# Shaping an antibody against a bacterial response regulator

The target is a response regulatory protein from a bacterial two-component signalling system. Its site is mostly helical and mixes hydrophobic side chains with charges of both signs.

Target sequence: MKILFIEDHPLKQAQINKFVVENFSDCQIESKNSYISGLKELIKNHSNYDVLLLDISMPNYDISSEDSGGDWMPLAGKNILKEMYLRDIPTKAIVVTMHGSFDDGTKITELDSELKKEFSDNYIGYVFYSQLNEDWKDKICQLLKTFEK

Starting antibody Fv: VH: DVQLQESGPSLVKPSQTLSLTCSVTGDSVTNDDWSWIRKFPGNRLEYMGFVYISGGAYYNPSLKSRISITRDTSKNQYYLDLNSVTTEDTATYYCANYYGEYWGQGTLVTVSA VL: DIVLTQSPATLSVTPGNSVSLSCRASQSILDVLHWYQQKSHESPRLLIKYASKRLSGIPSRFSGSGSGTDFTLSINSVETEDFGMYFCQQSLLYPFTFGGGTKLEIK

Computed backbone of the complex, before any changes:
């Protein structure tokens, strides 16, 4: 199973990477840390991946010593799904979020319903990540199990 | 068939609020993201912003303090409000879906004393 | 903001000849560039999305190419109904921006 993980939060990314590789044999995770770097990888290499793990909020560009990452992309994960739909990219996607609501006032349950309607060929569901519990571990395993070879 | 139609005043005085309505037929306003785009004299196009399916909105930073885009799902309409207009806001205003597949016919709004 | 520079500003052509219209972005926009046609007193009409993907119902004489910063719209054997304005637009980063346009007119 090969996973593309688009996520800008270093600790969340590291914890999820560690858990997934420990619990799924022969799993490979490629990580991208911004909207643009994630979208470039999907456009070029989407056929190499079985599933996409996708955060909703992220900066436009990778943060480096020479670049602040630019502006934040509002609902960047949704915009990635829009680009996949318009380009007929068939990759399945799981949203992994730390937030129950977003800057535009949208709640995750409303966004989930919206994504299931608009992107039914790609979007599988979401995982609510928290450092305060381990509920996300069972949920991410449940959703990833269908991609196990 | 999805169709969009702009409505509102053709003349607005400086310092007033420009308010336009886009009526959507053939699809629900909850099934897409919906945009306002304007064309100035001299053929310059500006993407003003859009309302998400979720009901939130994005605004061009050049307009952010003056612009509001909202919708009414019961009327199947979405709206543009542009505050404190000047003669530089004279343009043809278009409603369109986010992807640019469906456009209204456009409405010329003149800002003049 | 990403600036799109279209050239030439005006292009005069005899029907039957072929033309190319240029759009140059101030930074890479990948292939996320779209071409619109706007005839007098009409709304913009989307011709090509993602640099090269022609929409259903658009004549095959229209084609697009390019990626990164340099993009081209080509019209092979221009017809009289093709005269009008042509705009490029990027939708990679907010705010979305348009080029200044190229007017295609009869020679």
């Amino acid at each position: 199973m090969k996973i593309l993980f688009i996520e800008d939060h270093p600790l969340k990314q590291a914890q999820i990477n560690k858990f997934v590789v420990e619990n799924f044999s022969d799993c490979q995770i490629e990580s991208k840390n911004s909207y643009i770097s994630g979208l470039k990888e999907l456009i070029k290499n989407h056929s190499n991946y079985d599933v996409l793990l996708l955060d909703i909020s992220m900066p436009n560009y990778d943060i480096s010593s020479e670049d602040s990452g630019g502006d934040w992309m509002p609902l960047a994960g949704k915009n990635i799904l829009k680009e996949m739909y318009l380009r007929d990219i068939p990759t399945k996607a799981i949203v992994v979020t730390m937030h129950g609501s977003f800057d535009d006032g949208t709640k995750i349950t409303e966004l989930d319903s919206e994504l299931k309607k608009e992107f039914s060929d790609n979007y599988i569901g979401y995982v609510f990540y928290s450092q305060l519990n381990e509920d996300w571990k069972d949920k991410i395993c449940q959703l990833l199990k269908t991609f196990e070879k | 068939d999805v169709q969009l139609q702009e409505s509102g005043p053709s003349l607005v005085k400086p310092s007033q609020t420009l308010s336009l309505t886009c009526s959507v037929t053939g699809d629900s306003v909850t099934n897409d993201d919906w945009s306002w785009i304007r064309k100035f004299p001299g053929n310059r196009l500006e993407y003003m912003g859009f309302v998400y399916i979720s009901g939130g909105a994005y605004y061009n930073p050049s307009l952010k303090s003056r612009i509001s885009i909202t919708r009414d799902t019961s009327k199947n309409q979405y709206y543009l409000d542009l505050n404190s207009v000047t003669t530089e806001d004279t343009a043809t205003y278009y409603c369109a879906n986010y992807y640019g597949e469906y456009w209204g016919q456009g409405t010329l709004v003149t800002v003049s004393a | 903001d990403i600036v799109l520079t279209q050239s030439p500003a005006t292009l005069s052509v005899t029907p039957g000849n072929s033309v190319s219209l240029s759009c140059r972005a101030s930074q890479s926009i990948l292939d996320v560039l779209h071409w619109y046609q706007q005839k007098s007193h009409e709304s913009p009409r989307l011709l090509i999305k993602y640099a090269s993907k022609r929409l259903s119902g658009i004549p095959s004489r229209f084609s697009g190419s390019g990626s990164g910063t340099d993009f081209t719209l080509s019209i092979n054997s221009v017809e009289t109904e093709d005269f009008g304005m042509y705009f490029c637009q990027q939708s990679l980063l907010y705010p979305f921006t348009f080029g200044g346009g190229t007017k295609l007119e009869i020679k």

On the target, Y35, I36 and L39 offer nonpolar surface, and a loop supplies N60 and Y61. The site also includes basic K78, K82 and R87, acidic E83, E114 and E118, and hydrophobic L86.

Antibody residues are marked heavy or light and numbered sequentially along each chain. Each step mutates the incumbent, the best design so far, and is compared with it. All structures and outcomes come from computation, with nothing measured by experiment.

## Heavy CDR2 and light CDR1 and CDR3

Step 1. What does heavy I53→E + light Y94→L do to the starting design?

Prediction: The variant underperforms in silico. In the incumbent, heavy I53 rests against target E114 and E118, where a glutamate might be repelled. Light Y94 lies against target M73 and P74 and hydrogen-bonds to N79, a bond leucine's side chain cannot make. The variant has no reliable placement, so these explanations are inferences.

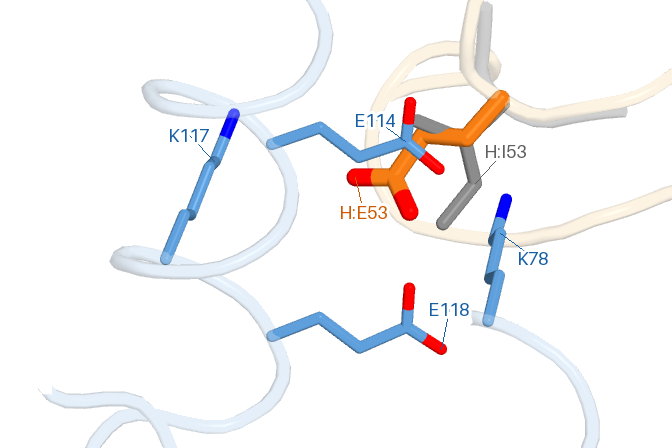
Heavy I53→E near target E114 and E118, with the old side chain gray, the new one orange and target residues blue. Each close-up shows one of several predicted models, with close polar atoms joined by dashes; the text follows the consensus of the predictions, so the two can differ.

Step 2. How does light D31→A + light S91→D fare?

Prediction: It is a poorer predicted binder. Alanine cannot keep light D31's salt bridge to target R87. Light S91 only grazes target E83, but an aspartate there could bring like charges together. The new contacts are uncertain.

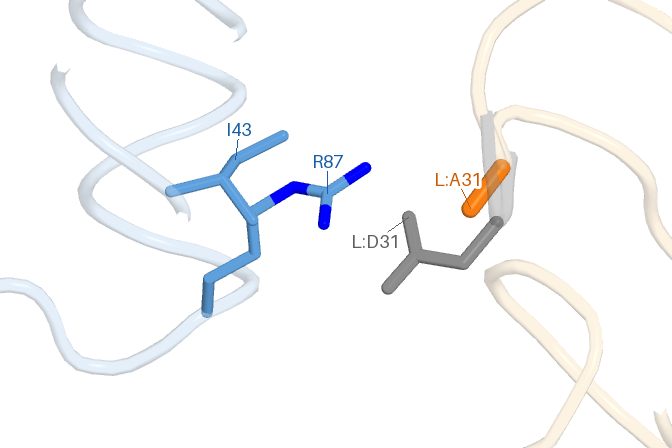
Light D31→A beside target I43 and R87.

Step 3. What follows from heavy I53→R + light D31→E?

Prediction: The modelled interface deteriorates. Arginine might seem suited to target E114 and E118, while glutamate keeps the charge facing target R87 but lengthens its reach. With no dependable structure for the variant, the contacts do not explain the result.

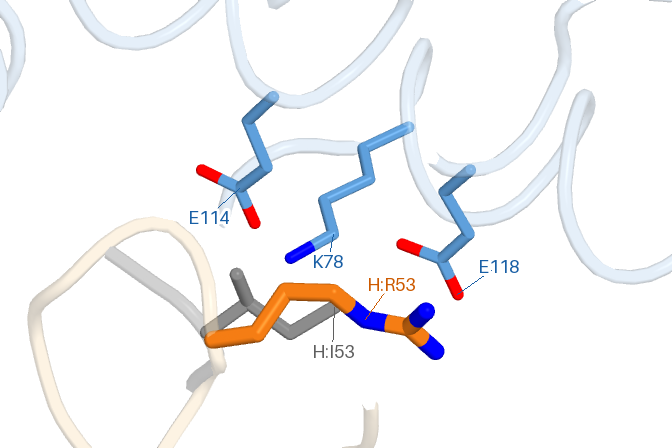
Heavy I53→R overlaid on the earlier pose, with target K78, E114 and E118.

Step 4. How does light L30→P + light Y94→D compare?

Prediction: It is predicted to bind worse, so the starting design remains the incumbent. Light L30 leans on target K40, and proline may distort its loop. Aspartate at light 94 removes the ring that meets target M73 and P74. Either could matter, but the variant's geometry is unresolved.

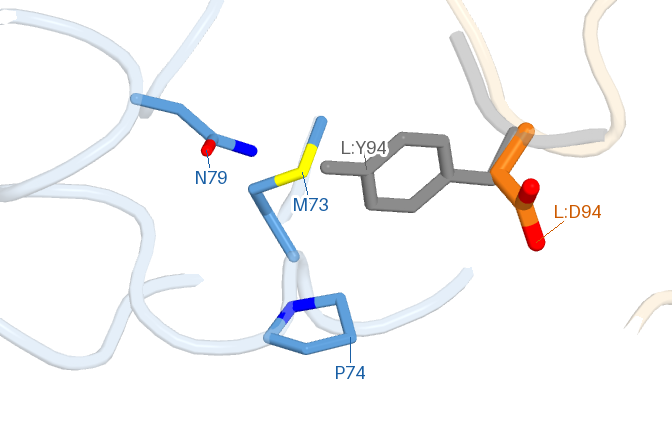
Light Y94→D overlaid on the earlier pose, with target M73, P74 and N79.

## The heavy loops and the charged helices

Step 5. What is the effect of heavy Y52→E + heavy Y99→Q?

Prediction: The modelled interface improves greatly, and both mutations are carried forward. Heavy Y52 lies against target L75, whereas the glutamate forms salt bridges with target K78 and K82, despite having acidic E114 and E118 nearby. Heavy Q99 keeps the tyrosine's contact with target L86 but gives up its packing with K82 and hydrogen bond to E118.

The antibody also shifts. Heavy Y98 gains contact with target L86 and heavy S54 settles against target E114, while heavy I53 leaves that residue and heavy D33 loses its bridge to target K78. The new charge pairing plausibly helps, but it cannot be separated from the second mutation or the shift.

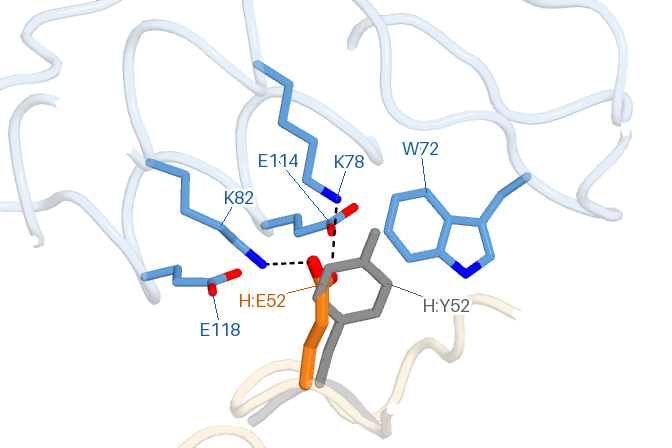
Heavy Y52→E near target K78, K82, E114 and E118, with the old binder overlaid on the new pose.

Step 6. Where does heavy D33→H + light D31→L lead?

Prediction: The variant underperforms by a wide margin in silico. In the incumbent, heavy D33 pairs with target K82 and light D31 with target R87. No trustworthy complex emerges, and removing both negative charges probably costs both salt bridges.

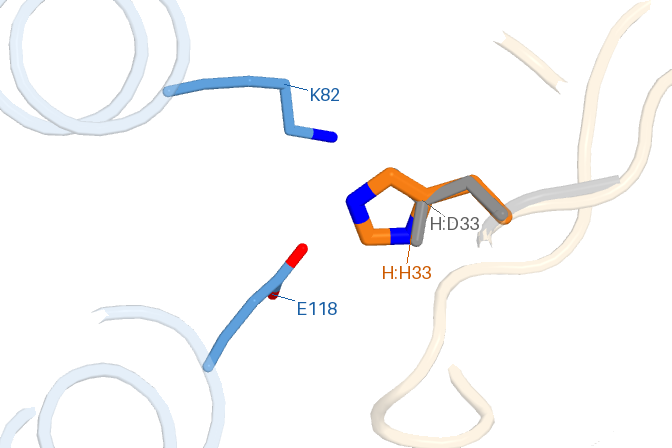
Heavy D33→H overlaid on the earlier pose, with target K82 and E118.

Step 7. What comes of heavy E52→I + light Y50→D?

Prediction: It is a far poorer predicted binder, with no settled placement. Isoleucine cannot form salt bridges with target K78 and K82. Light Y50 hydrogen-bonds to target E83 and lies against R87; aspartate would lose that aromatic surface and might repel E83.

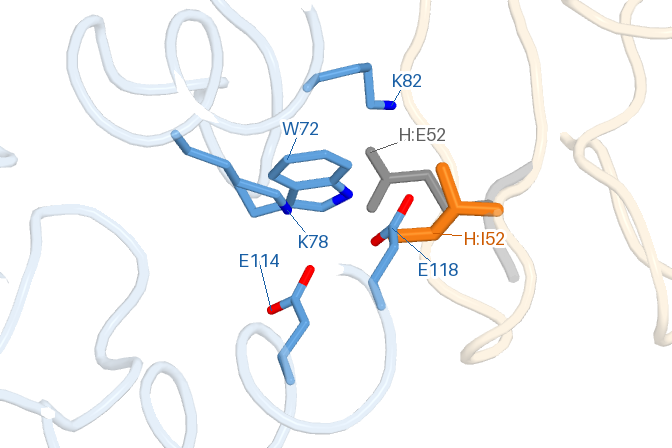
Heavy E52→I overlaid on the earlier pose, with target K78 and K82.

Step 8. How does heavy E52→K + heavy Y58→F perform?

Prediction: The modelled interface deteriorates sharply. Lysine reverses the charge facing target K78 and K82, making repulsion a likely cause. Heavy Y58 only brushes target W72, though without a reliable new structure its mutation cannot be assumed harmless.

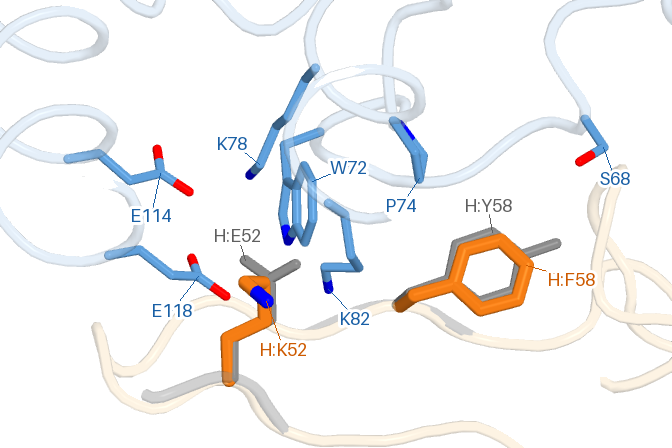
Heavy E52→K + heavy Y58→F overlaid on the earlier pose, with target W72, K78 and K82.

Step 9. What about heavy E52→V + heavy G56→M?

Prediction: This pair is predicted to bind much worse. Valine offers no charge to target K78 and K82. Heavy G56 has no consistent target contact, but methionine could crowd or stiffen its loop. The resulting arrangement is uncertain.

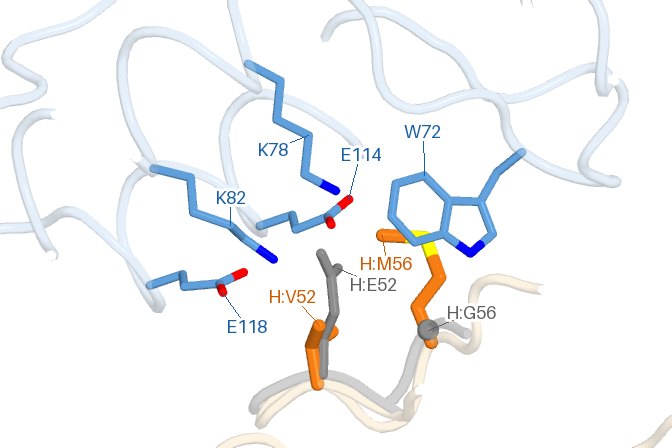
Heavy E52→V + heavy G56→M overlaid on the earlier pose, with target K78, K82 and E114.

## Light CDR1 and the CDR2 loops

Step 10. What does light Q27→I + light L30→K do?

Prediction: It underperforms badly in silico and cannot be placed reliably. Light Q27 has no stable contact in the incumbent, whereas light L30 nestles against target I36, L39 and K40. Lysine there would put a charge against hydrophobic surface and beside another lysine, which seems the likelier problem.

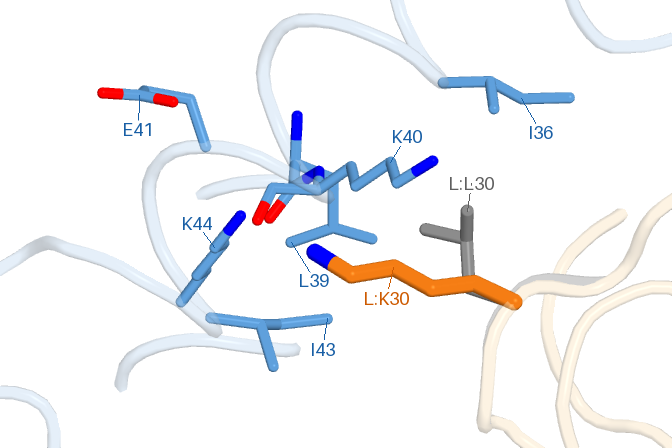
Light L30→K overlaid on the earlier pose, with target I36, L39 and K40.

Step 11. How does heavy E52→Q + light D31→E turn out?

Prediction: The result is a much poorer predicted binder. Glutamine keeps roughly the shape of heavy E52 but lacks the charge for target K78 and K82. Light D31→E, also present in step 3, may be too long to pair well with target R87. No firm structure is available to test either idea.

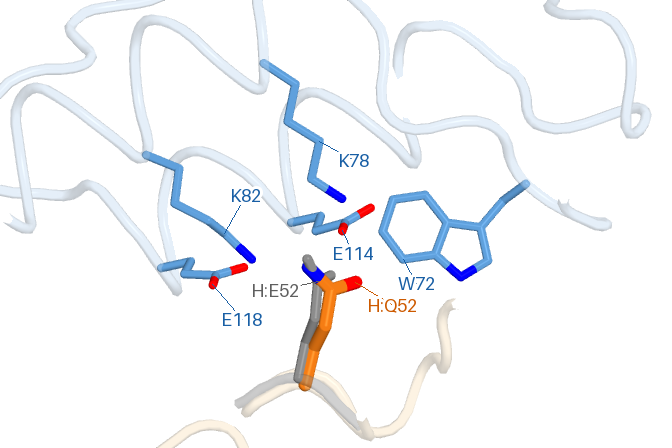
Heavy E52→Q overlaid on the earlier pose, with target K78 and K82.

Step 12. What happens with heavy E52→Y + light V32→L?

Prediction: The modelled interface is about as good as before, and the incumbent stays. The antibody shifts, and the restored tyrosine rests against target K78 in place of the salt bridges. Light V32 only skims target E83 and R87, while leucine packs against L39 and E83. Added packing may offset the lost charge pairing, so glutamate at heavy 52 is not indispensable in every setting.

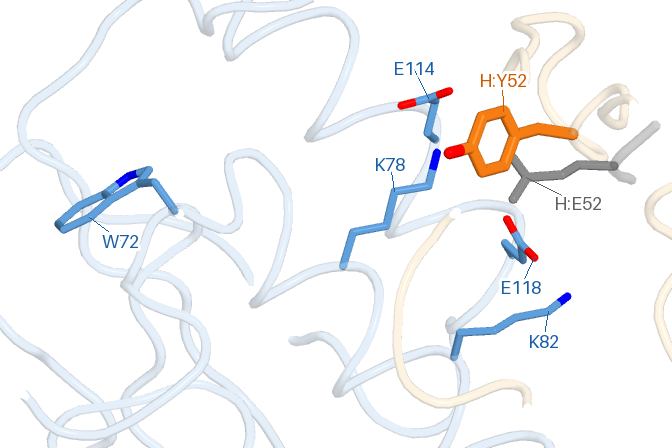
Heavy E52→Y beside target W72, K78 and K82.

Step 13. What results from light D31→A + light Y50→W?

Prediction: The variant is predicted to bind far worse. Both original residues engage target R87. Alanine removes the salt bridge, and the bulkier tryptophan may not reproduce the tyrosine's fit or its hydrogen bond to target E83. Where the new side chains sit is unclear.

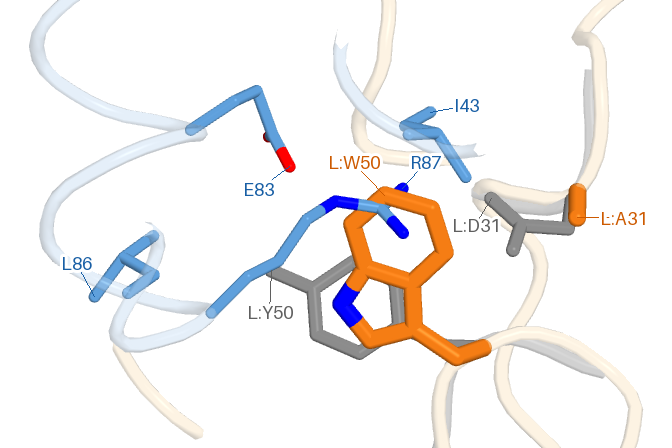
Light D31→A + light Y50→W overlaid on the earlier pose, with target E83, L86 and R87.

Step 14. How does heavy I53→R + light V32→L fare?

Prediction: It outperforms the incumbent in silico and replaces it. Heavy I53 hardly reaches target K117, whereas arginine lies against target Y85 and hydrogen-bonds to the backbone of E118. Light L32 again meets target L39 and E83, and heavy S54 gains packing with target E118.

Both longer side chains seem to fill underused space, though neither is tested alone. The same arginine appears in the poorer variant of step 3, so its partner mutation or the surrounding design appears to matter.

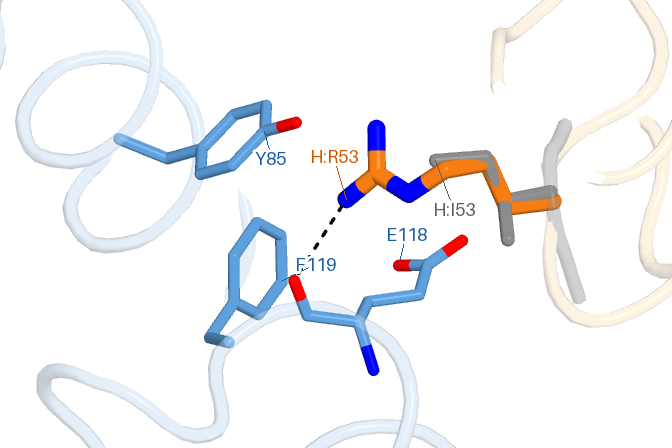
Heavy I53→R beside target Y85, E118 and F119.

## Light CDR3 and heavy CDR2

Step 15. What is the effect of heavy G56→T + light L92→V?

Prediction: This is a better predicted binder and becomes the incumbent. Heavy T56 lightly touches target K78 and E114, where glycine has no lasting contact. Light V92 keeps the backbone hydrogen bond to target Y35 but loses leucine's packing with Y35 and I36, while light Y50 gains packing with target E83. These small trades do not clearly explain the gain.

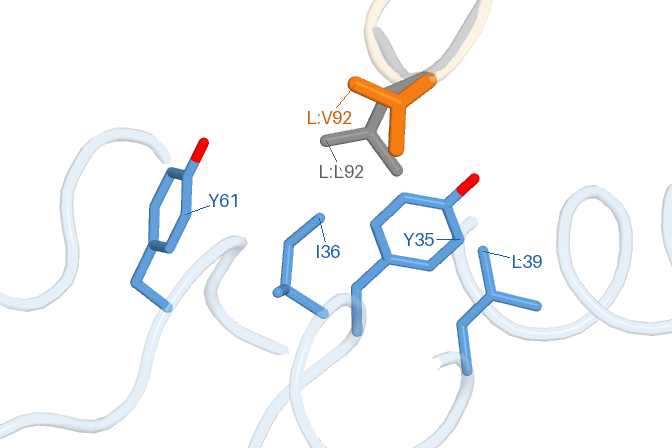
Light L92→V beside target Y35, I36, L39 and Y61.

Step 16. What follows from heavy F50→K + heavy E52→G?

Prediction: The modelled interface deteriorates severely, and the incumbent stays. Glycine removes the side chain that pairs with target K78 and K82. Heavy F50 sits at the edge of contact with target K82, so lysine there may add repulsion, although the variant's placement is unresolved.

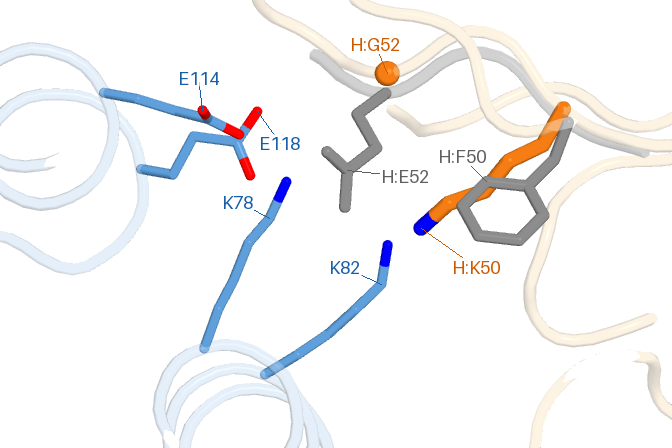
Heavy F50→K + heavy E52→G overlaid on the earlier pose, with target K78 and K82.

## The whole interface

The best design comes from step 15 and is predicted to bind far better than the start. It carries heavy Y52→E + I53→R + G56→T + Y99→Q and light V32→L + L92→V.

Final sequence: VH: DVQLQESGPSLVKPSQTLSLTCSVTGDSVTNDDWSWIRKFPGNRLEYMGFVERSGTAYYNPSLKSRISITRDTSKNQYYLDLNSVTTEDTATYYCANYQGEYWGQGTLVTVSA VL: DIVLTQSPATLSVTPGNSVSLSCRASQSILDLLHWYQQKSHESPRLLIKYASKRLSGIPSRFSGSGSGTDFTLSINSVETEDFGMYFCQQSVLYPFTFGGGTKLEIK

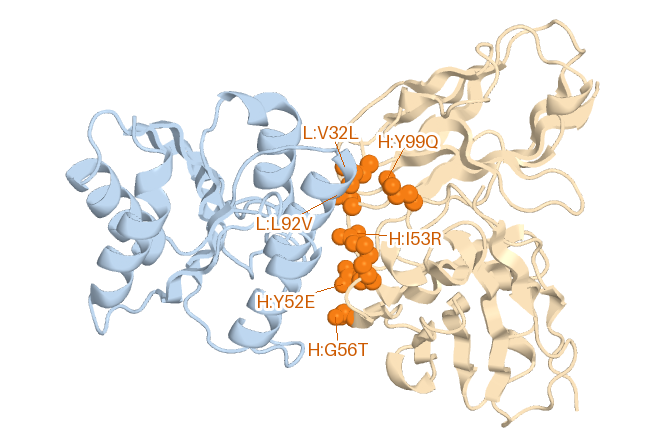
The final complex, with the target pale blue, the antibody pale orange and side chains that differ from the start as orange spheres.

The predictions favor acidic side chains facing the target's basic ones: heavy E52 with target K78 and K82, heavy D33 with target K82, and light D31 with target R87. Around these pairs, they favor a long hydrogen-bond donor at heavy 53, reaching target Y85 and the E118 backbone. The best design also keeps small, polar heavy S54 by target E118 and aromatic light Y50 against target E83 and R87, while heavy Y98 and Q99 cover target L86.

On the nonpolar side, the favored arrangement has leucines at light 30 and 32, together covering target I36 and L39. Light L93 meets target Y35, N60 and Y61, light V92 makes a backbone hydrogen bond to target Y35, and light Y94 rests on target N79.

The predictions argue against lysine at light 30 or near target K78 and K82, and against replacing light D31, even with glutamate. They also disfavor replacing light Y50 or Y94, or removing the acid at heavy 52, where only tyrosine paired with light L32 holds level. Because every step changes two residues, these preferences are inferences, best supported where different pairs agree.